# Designing a nanobody against a CoA-binding domain-containing protein

The target is a CoA-binding domain-containing protein, with this sequence: MPIIEKDEDIKKILKESKNVAVVGISTNPSKPSYFVSEVVKNYGFNIYFVNPKYAGQEILGRPVYKSLLDILVDIDIVDVFRRPADVKFTAEEAKKKGFKTFWFQPGTVNEEVVKELDKEGYNVIVGKCMKVECQKLL

The starting nanobody, numbered sequentially rather than by an antibody scheme: QVQLQESGGGLVQAGGSLRLSCAVSGITFSLLALYWYRQAPGKQRELVAIIFEGDFTQYADSAKGRFTISRDNTKNTVYLQMDNLKPEDTAVYYCNAFRSRASYWGQGTQVTVSS

Backbone model:
């Protein structure tokens, strides 16, 4: 499937997904990675936090992994909270791990990476807040 | 200087048990994420088990129900208890410690499971 824009398609992805990897989690409750994940956690997703800076710690009652490759379950959604310049490394690691949907949060969009993932057949959601989409569609 | 020293490997018959130990020095142990990896001949290194700062654990499917990771913060040691061993568990087992973007590795210990 190409870039996913229609509400019905986003809703289907949200309903069919269980395991969400959140890349770029912060310890700071004022950061989007924290407060978005706080809300998303309450929709029944299994949240896997990734950030080498905070790896080994617990954030929002969940452990923090150093890498996507350390997550020992299948990942449905890779939810990205990284600068556009850094997202390419996240996408490369995600492809090695395996995933279904790559979700670019607002402010994280790298158009080259979007095109690459779309061309390779991954589901891609661009510039949307997963909190807002959950609240709207679920 | 951070040092990781594995021990407890060896030769064991299928169905048997081994306990691997990894002693860590030169860093505050209680703050580490601690990992066991293994590498069989001709294969890529694979993650077996993780224990996090808060003692949350995670296991690879191949290890679930047979292996137990644990830590003793008073001895600065992480363990891997391996029960019901199978020939496919034969590998070099590596201890890894991680904190704040820094990764530290032991030299590895050989585990050989005979049929």
């Amino acid at each position: 499937m190409p870039i996913i824009e229609k509400d019905e398609d986003i809703k289907k992805i949200l309903k069919e997904s269980k395991n969400v990897a959140v890349v770029g989690i912060s310890t700071n409750p004022s950061k989007p990675s924290y407060f978005v994940s706080e809300v998303v956690k309450n929709y029944g997703f299994n949240i896997y936090f990734v950030n080498p800076k905070y790896a080994g710690q617990e954030i929002l009652g969940r452990p923090v992994y150093k890498s996507l490759l350390d997550i020992l379950v299948d990942i449905d959604i890779v939810d990205v909270f990284r600068r556009p310049a850094d997202v390419k490394f996240t996408a490369e690691e995600a492809k090695k791990k395996g995933f279904k949907t790559f979700w670019f949060q607002p402010g994280t969009v790298n158009e080259e990476v979007v095109k690459e993932l779309d061309k390779e057949g991954y589901n891609v959601i661009v510039g949307k807040c997963m909190k807002v989409e959950c609240q709207k569609l679920l | 200087q951070v040092q990781l020293q594995e021990s407890g490997g060896g030769l064991v018959q299928a169905g048997g048990s081994l306990r691997l130990s990894c002693a860590v020095s030169g860093i505050t142990f209680s703050l580490l994420a601690l990992y066991w990896y293994r590498q069989a001949p001709g294969k890529q290194r694979e993650l077996v088990a993780i224990i996090f700062e808060g003692d949350f654990t995670q296991y690879a499917d191949s290890a679930k129900g047979r292996f137990t990771i644990s830590r003793d913060n008073t001895k600065n040691t992480v363990y891997l208890q391996m029960d019901n061993l199978k020939p496919e568990d034969t590998a070099v087992y590596y201890c890894n410690a991680f904190r704040s973007r820094a990764s530290y590795w032991g030299q590895g210990t050989q585990v050989t499971v005979s049929s």

All structures and binding outcomes here are computed predictions, not laboratory measurements.

## Trial 1: F98Y

What does a hydroxyl add to the ring at position 98, in the binder's CDR3? The predicted effect of F98Y is positive, making this the best design so far.

The phenylalanine lies against target P52, A55 and K66. Tyrosine keeps the contacts with A55 and K66 and forms a hydrogen bond to the backbone of P52, although binder I50 loses touch with target D70. The gain plausibly comes from giving a backbone carbonyl in this target loop a partner while keeping the aromatic ring.

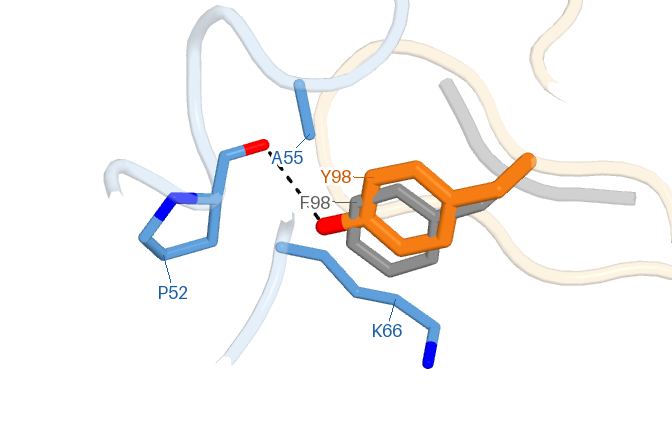
Binder F98Y beside target P52, A55 and K66, with the old side chain gray, the new one orange and the target's residues blue. Each close-up shows one of several predicted models, with close polar atoms joined by dashes; the discussion ignores those that don't recur across predictions.

## Trial 2: F52M

Can flexible methionine stand in for the aromatic ring at position 52 in CDR2? F52M leaves predicted binding about the same and is not kept.

Binder F52 covers target G56, P63 and Y65. Methionine also reaches G56 and Y65, but trades P63 for V64. Nearby, binder I50 picks up target D70 and L72, and binder F56 meets target Y65. This patch seems to accept a sizeable nonpolar side chain whether or not it is aromatic.

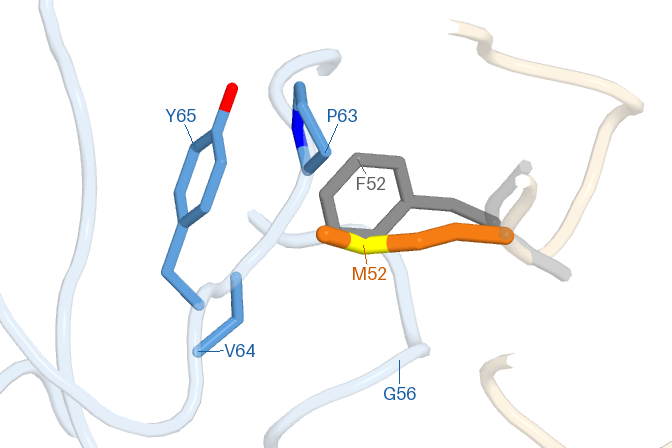
Binder F52M with target G56, P63, V64 and Y65.

## Trial 3: G54P

What happens when the flexible glycine at position 54 in CDR2 becomes proline? G54P is predicted to weaken binding, so it is dropped.

Glycine only grazes target E58, whereas proline rests against it, and binder I50 gains contact with target D70 and L72. However, binder E53 loses its backbone-to-backbone hydrogen bond with target G56 and its contact with Q57, and binder F52 also leaves G56. Proline restricts the backbone, which may keep the loop from lining up with this target strand.

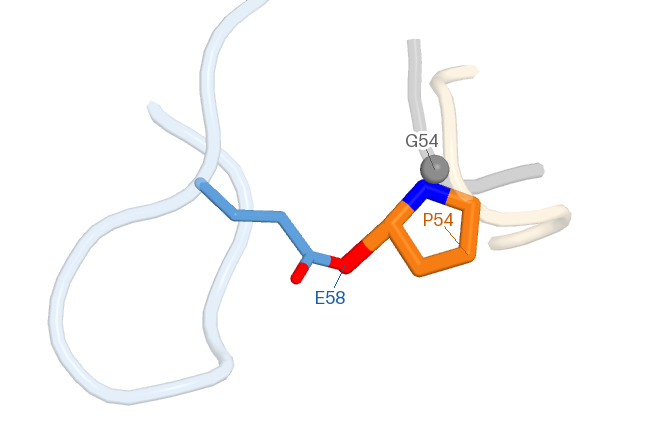
Binder G54P next to target E58.

## Trial 4: G54Y

How does tyrosine fare at the same position? The predicted effect of G54Y is negative, and glycine stays.

The ring makes the contact with target E58 that glycine scarcely offers, but binder E53 again loses the backbone bond to target G56 and the contact with Q57. Two different residues cause the same losses, suggesting that the strand pairing is worth more than extra packing on E58.

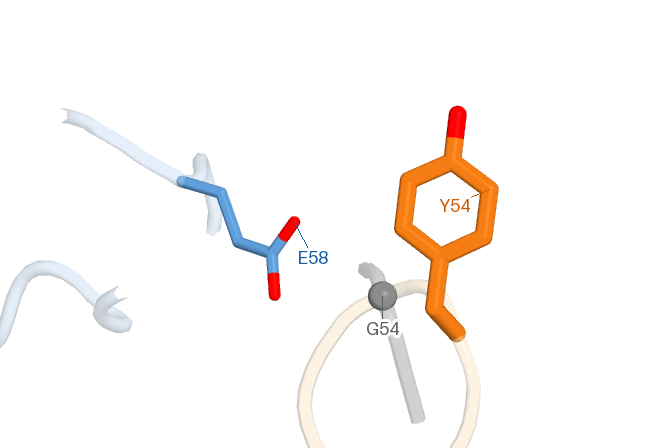
Binder G54Y next to target E58.

## Trial 5: A33L and G54K

What comes of pairing leucine at position 33 in CDR1 with lysine at position 54? Together, A33L and G54K are predicted to strengthen binding, and both carry forward.

Binder A33 hardly reaches target G56, while the longer leucine sits against both A55 and G56, small residues that leave room for a nonpolar neighbour. Binder K54, like the glycine, only brushes target E58 in this model, but the backbone bond to G56 survives, so position 54 need not be glycine. Binder Y35 and I50 gain contact with target D70. Two hydrogen bonds disappear, from binder Y37 to target K66 and between the backbones of binder R101 and target P52. Better filling at position 33 is a reasonable explanation, but neither mutation is tested alone, so neither can claim the credit.

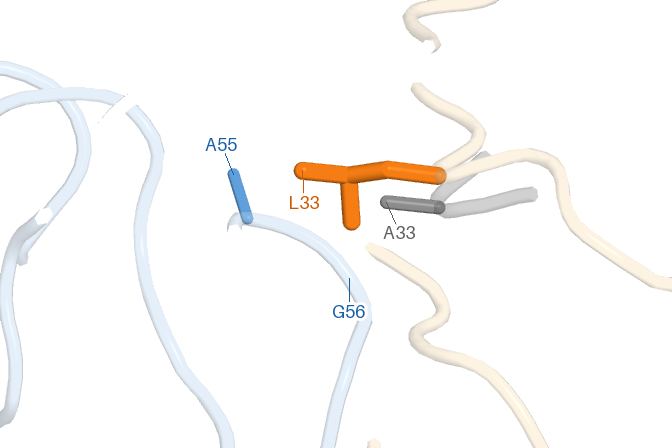
Binder A33L with target A55 and G56.

## Trial 6: Q58D

Does a shorter, acidic side chain suit position 58 in CDR2? Q58D has a positive predicted effect and joins the best design so far.

Just before this mutation, binder Q58 simply lies against target Y65, without the hydrogen bond it makes in the starting model. Aspartate hydrogen bonds to Y65 and also touches target L72. A carboxylate is a good acceptor for a tyrosine hydroxyl, so restoring this bond may account for the gain.

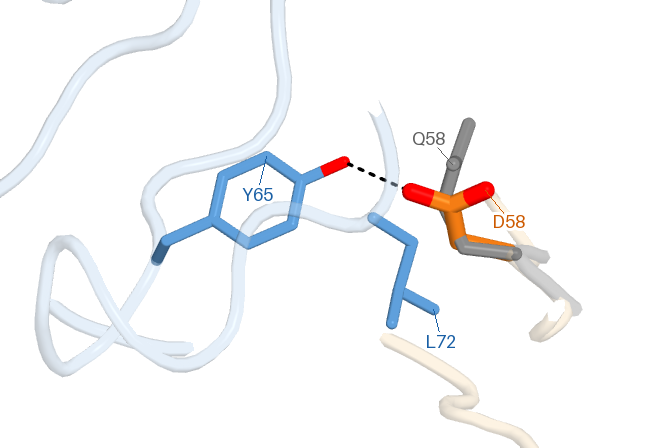
Binder Q58D with target Y65 and L72.

## Trial 7: E53T and R99F

What if threonine replaces glutamate at position 53 in CDR2 while phenylalanine replaces arginine at position 99 in CDR3? The predicted effect of E53T with R99F is roughly neutral, and neither is adopted.

Binder T53 keeps the glutamate's packing and backbone bond with target G56, and adds another hydrogen bond to that residue's backbone. Position 99 has no lasting contact with the target as either arginine or phenylalanine, so the new ring apparently has nothing to cover.

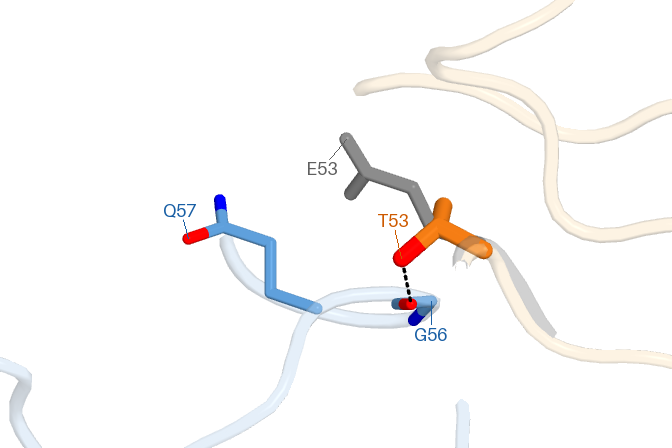
Binder E53T beside target G56 and Q57.

## Trial 8: E53T

What does the threonine do on its own? Predicted binding holds steady with E53T, so the binder keeps E53.

The additional hydrogen bond to the backbone of target G56 appears again, alongside the existing contacts. It may merely replace a bond to water. This result also suggests that R99F hides neither a gain nor a loss in the previous trial.

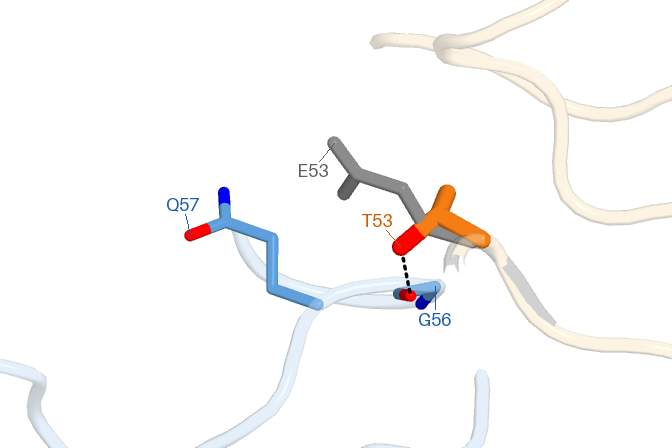
Binder E53T, as a single mutation, beside target G56 and Q57.

## Trial 9: Y59G and R101T

How does the binder respond to trimming two large side chains, Y59 in CDR2 and R101 in CDR3? Y59G with R101T is predicted to weaken binding, and the pair is discarded.

Binder position 59 only skims target L72, before and after. Binder R101 leans on target P52, whereas threonine makes no consistent contact. The lost packing could matter, or glycine could loosen the end of CDR2, but this trial cannot separate the two.

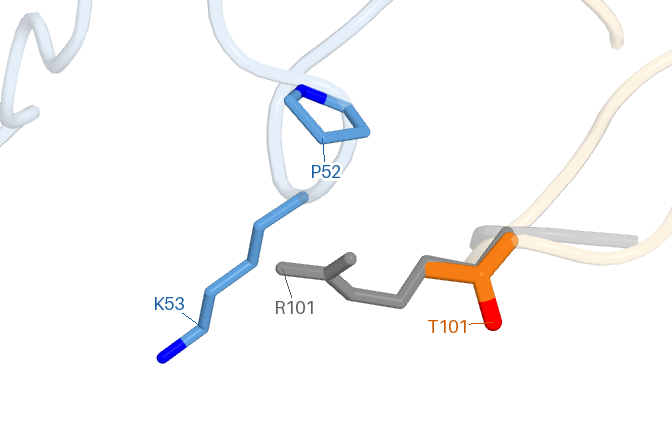
Binder R101T near target P52 and K53.

## Trial 10: R101E

Does reversing the charge at position 101 matter? R101E makes little predicted difference and is set aside.

Glutamate rests on target P52 just as arginine does, and forms no salt bridge with the neighbouring target K53. The contact probably uses the hydrocarbon stem that both side chains share, whatever the charge at the tip.

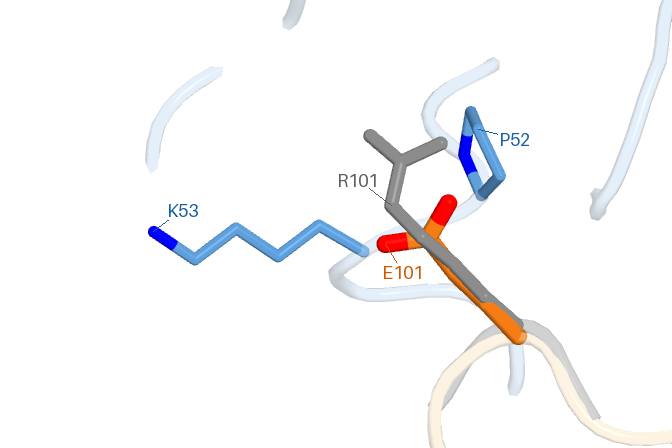
Binder R101E near target P52 and K53.

## Trial 11: S103D

What does an acid do at position 103 in CDR3? The predicted effect of S103D is negligible, and serine remains.

The serine has no stable contact with the target, while aspartate forms a salt bridge with target K66. Surface charges are already well satisfied by water, which may be why pairing them brings no net benefit here.

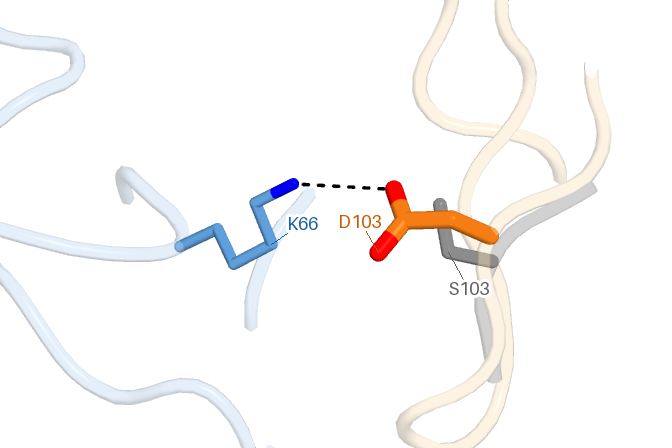
Binder S103D with target K66.

## Trial 12: I50R

Can arginine take the place of isoleucine at position 50 in CDR2? I50R is predicted to weaken binding greatly and is rejected.

Binder I50 nestles against target Y65 and L72. Arginine keeps Y65 and engages target D70 through packing, a salt bridge and a hydrogen bond to its backbone, but gives up L72. The whole binder shifts on the target, and three other contacts break: binder L47 with target D70, binder F52 with target V64, and binder D58 with target L72. A long, charged side chain apparently cannot fit this nonpolar spot without displacing its neighbours.

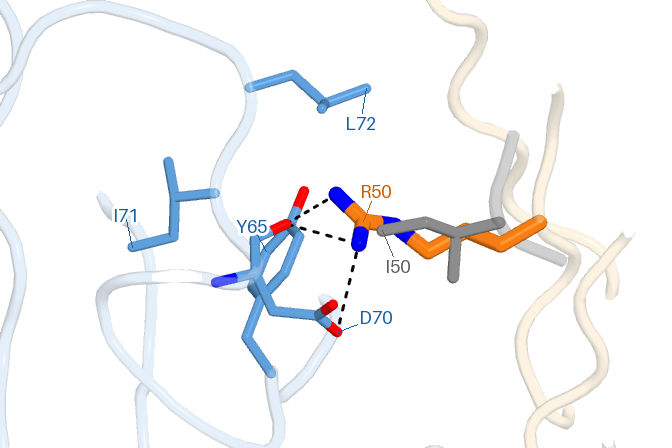
Binder I50R among target Y65, D70, I71 and L72.

## Trial 13: E53N and D58R

What follows from replacing two CDR2 acids, with asparagine at position 53 and arginine at position 58? E53N with D58R leaves predicted binding essentially unchanged, so neither is retained.

Binder N53 preserves the packing and backbone bond with target G56, as expected for an interaction that relies on the main chain. Binder R58 loses the aspartate's contact with target L72 but still hydrogen bonds to target Y65. That bond may therefore matter more than the charge, although the two mutations could be offsetting each other.

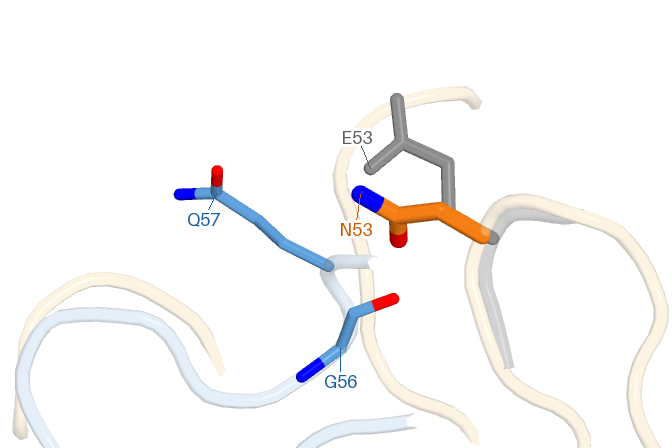
Binder E53N beside target G56 and Q57.

## Trial 14: R101T

What does threonine at position 101 do when binder Y59 is left in place? R101T alone has a neutral predicted effect and is not taken forward.

The arginine's packing on target P52 dwindles to a faint touch, so that contact seems dispensable. The setback in trial 9 thus points to Y59G, alone or in combination with R101T. Binder Y59 scarcely meets the target, so its role may be to support the binder's own structure.

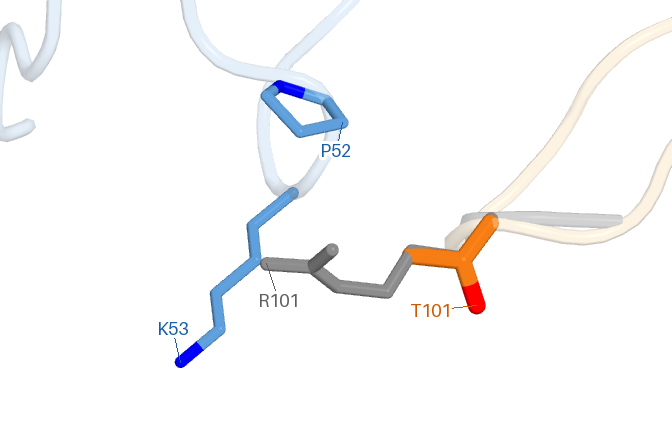
Binder R101T, as a single mutation, near target P52 and K53.

## Trial 15: F56L

Is leucine a match for phenylalanine at position 56 in CDR2? Binding is predicted to stay about level with F56L, and the phenylalanine is kept.

Both side chains lie against target E58 and P63. A medium-sized nonpolar group seems enough to cover this surface.

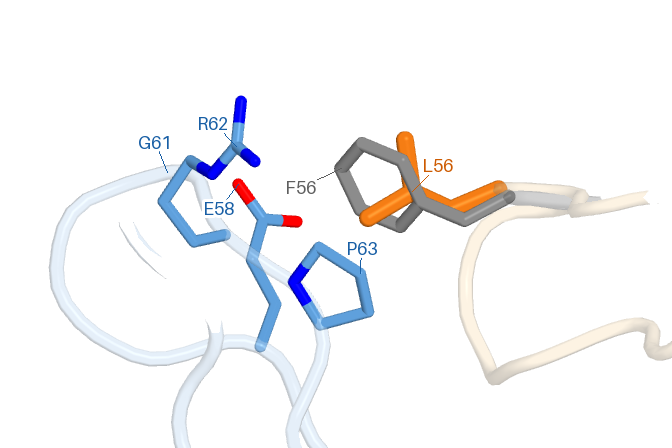
Binder F56L with target E58, G61, R62 and P63.

## The final design

The best design overall comes from trial 6 and carries A33L, G54K, Q58D and F98Y. It is predicted to bind far more strongly than the starting nanobody, and its interface is modelled with confidence. In this model, binder K54 forms a salt bridge with target E58, and binder Y35 hydrogen bonds to target D70.

Its sequence is: QVQLQESGGGLVQAGGSLRLSCAVSGITFSLLLLYWYRQAPGKQRELVAIIFEKDFTDYADSAKGRFTISRDNTKNTVYLQMDNLKPEDTAVYYCNAYRSRASYWGQGTQVTVSS

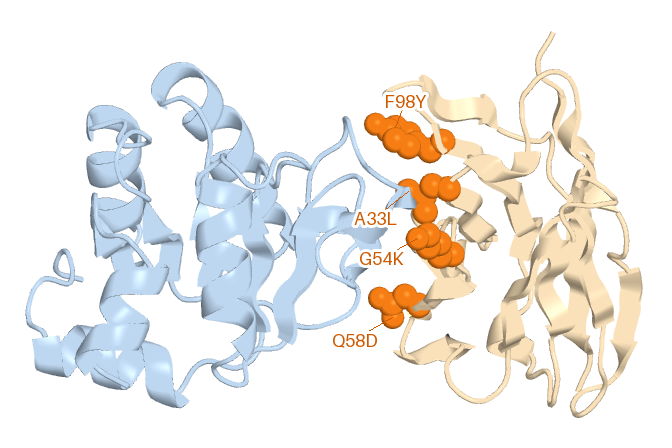
The whole final complex, with the target pale blue, the binder pale orange and the side chains that differ from the start shown as orange spheres.

## What this target wants from a binder

The predictions favor nonpolar cover for the target surface around P63, V64, Y65 and L72. Binder position 50 suits a compact hydrophobic residue such as isoleucine, next to framework L47 on target D70 and L72. Position 52 accepts phenylalanine or methionine, and position 56 phenylalanine or leucine. Leucine at position 33, over target A55 and G56, is favored together with lysine at position 54.

They also favor a few well-placed hydrogen bonds: from tyrosine at binder position 98 to the backbone of target P52, from a polar residue such as aspartate at position 58 to target Y65, and from the backbone of position 53 to target G56. The side chain at binder position 53 can vary, as can those at 99, 101 and 103.

The predictions argue against arginine at binder position 50, against proline or tyrosine at 54 and, less certainly, against glycine at 59. An added salt bridge or hydrogen bond is no guarantee of stronger predicted binding, least of all when it disturbs the surrounding fit.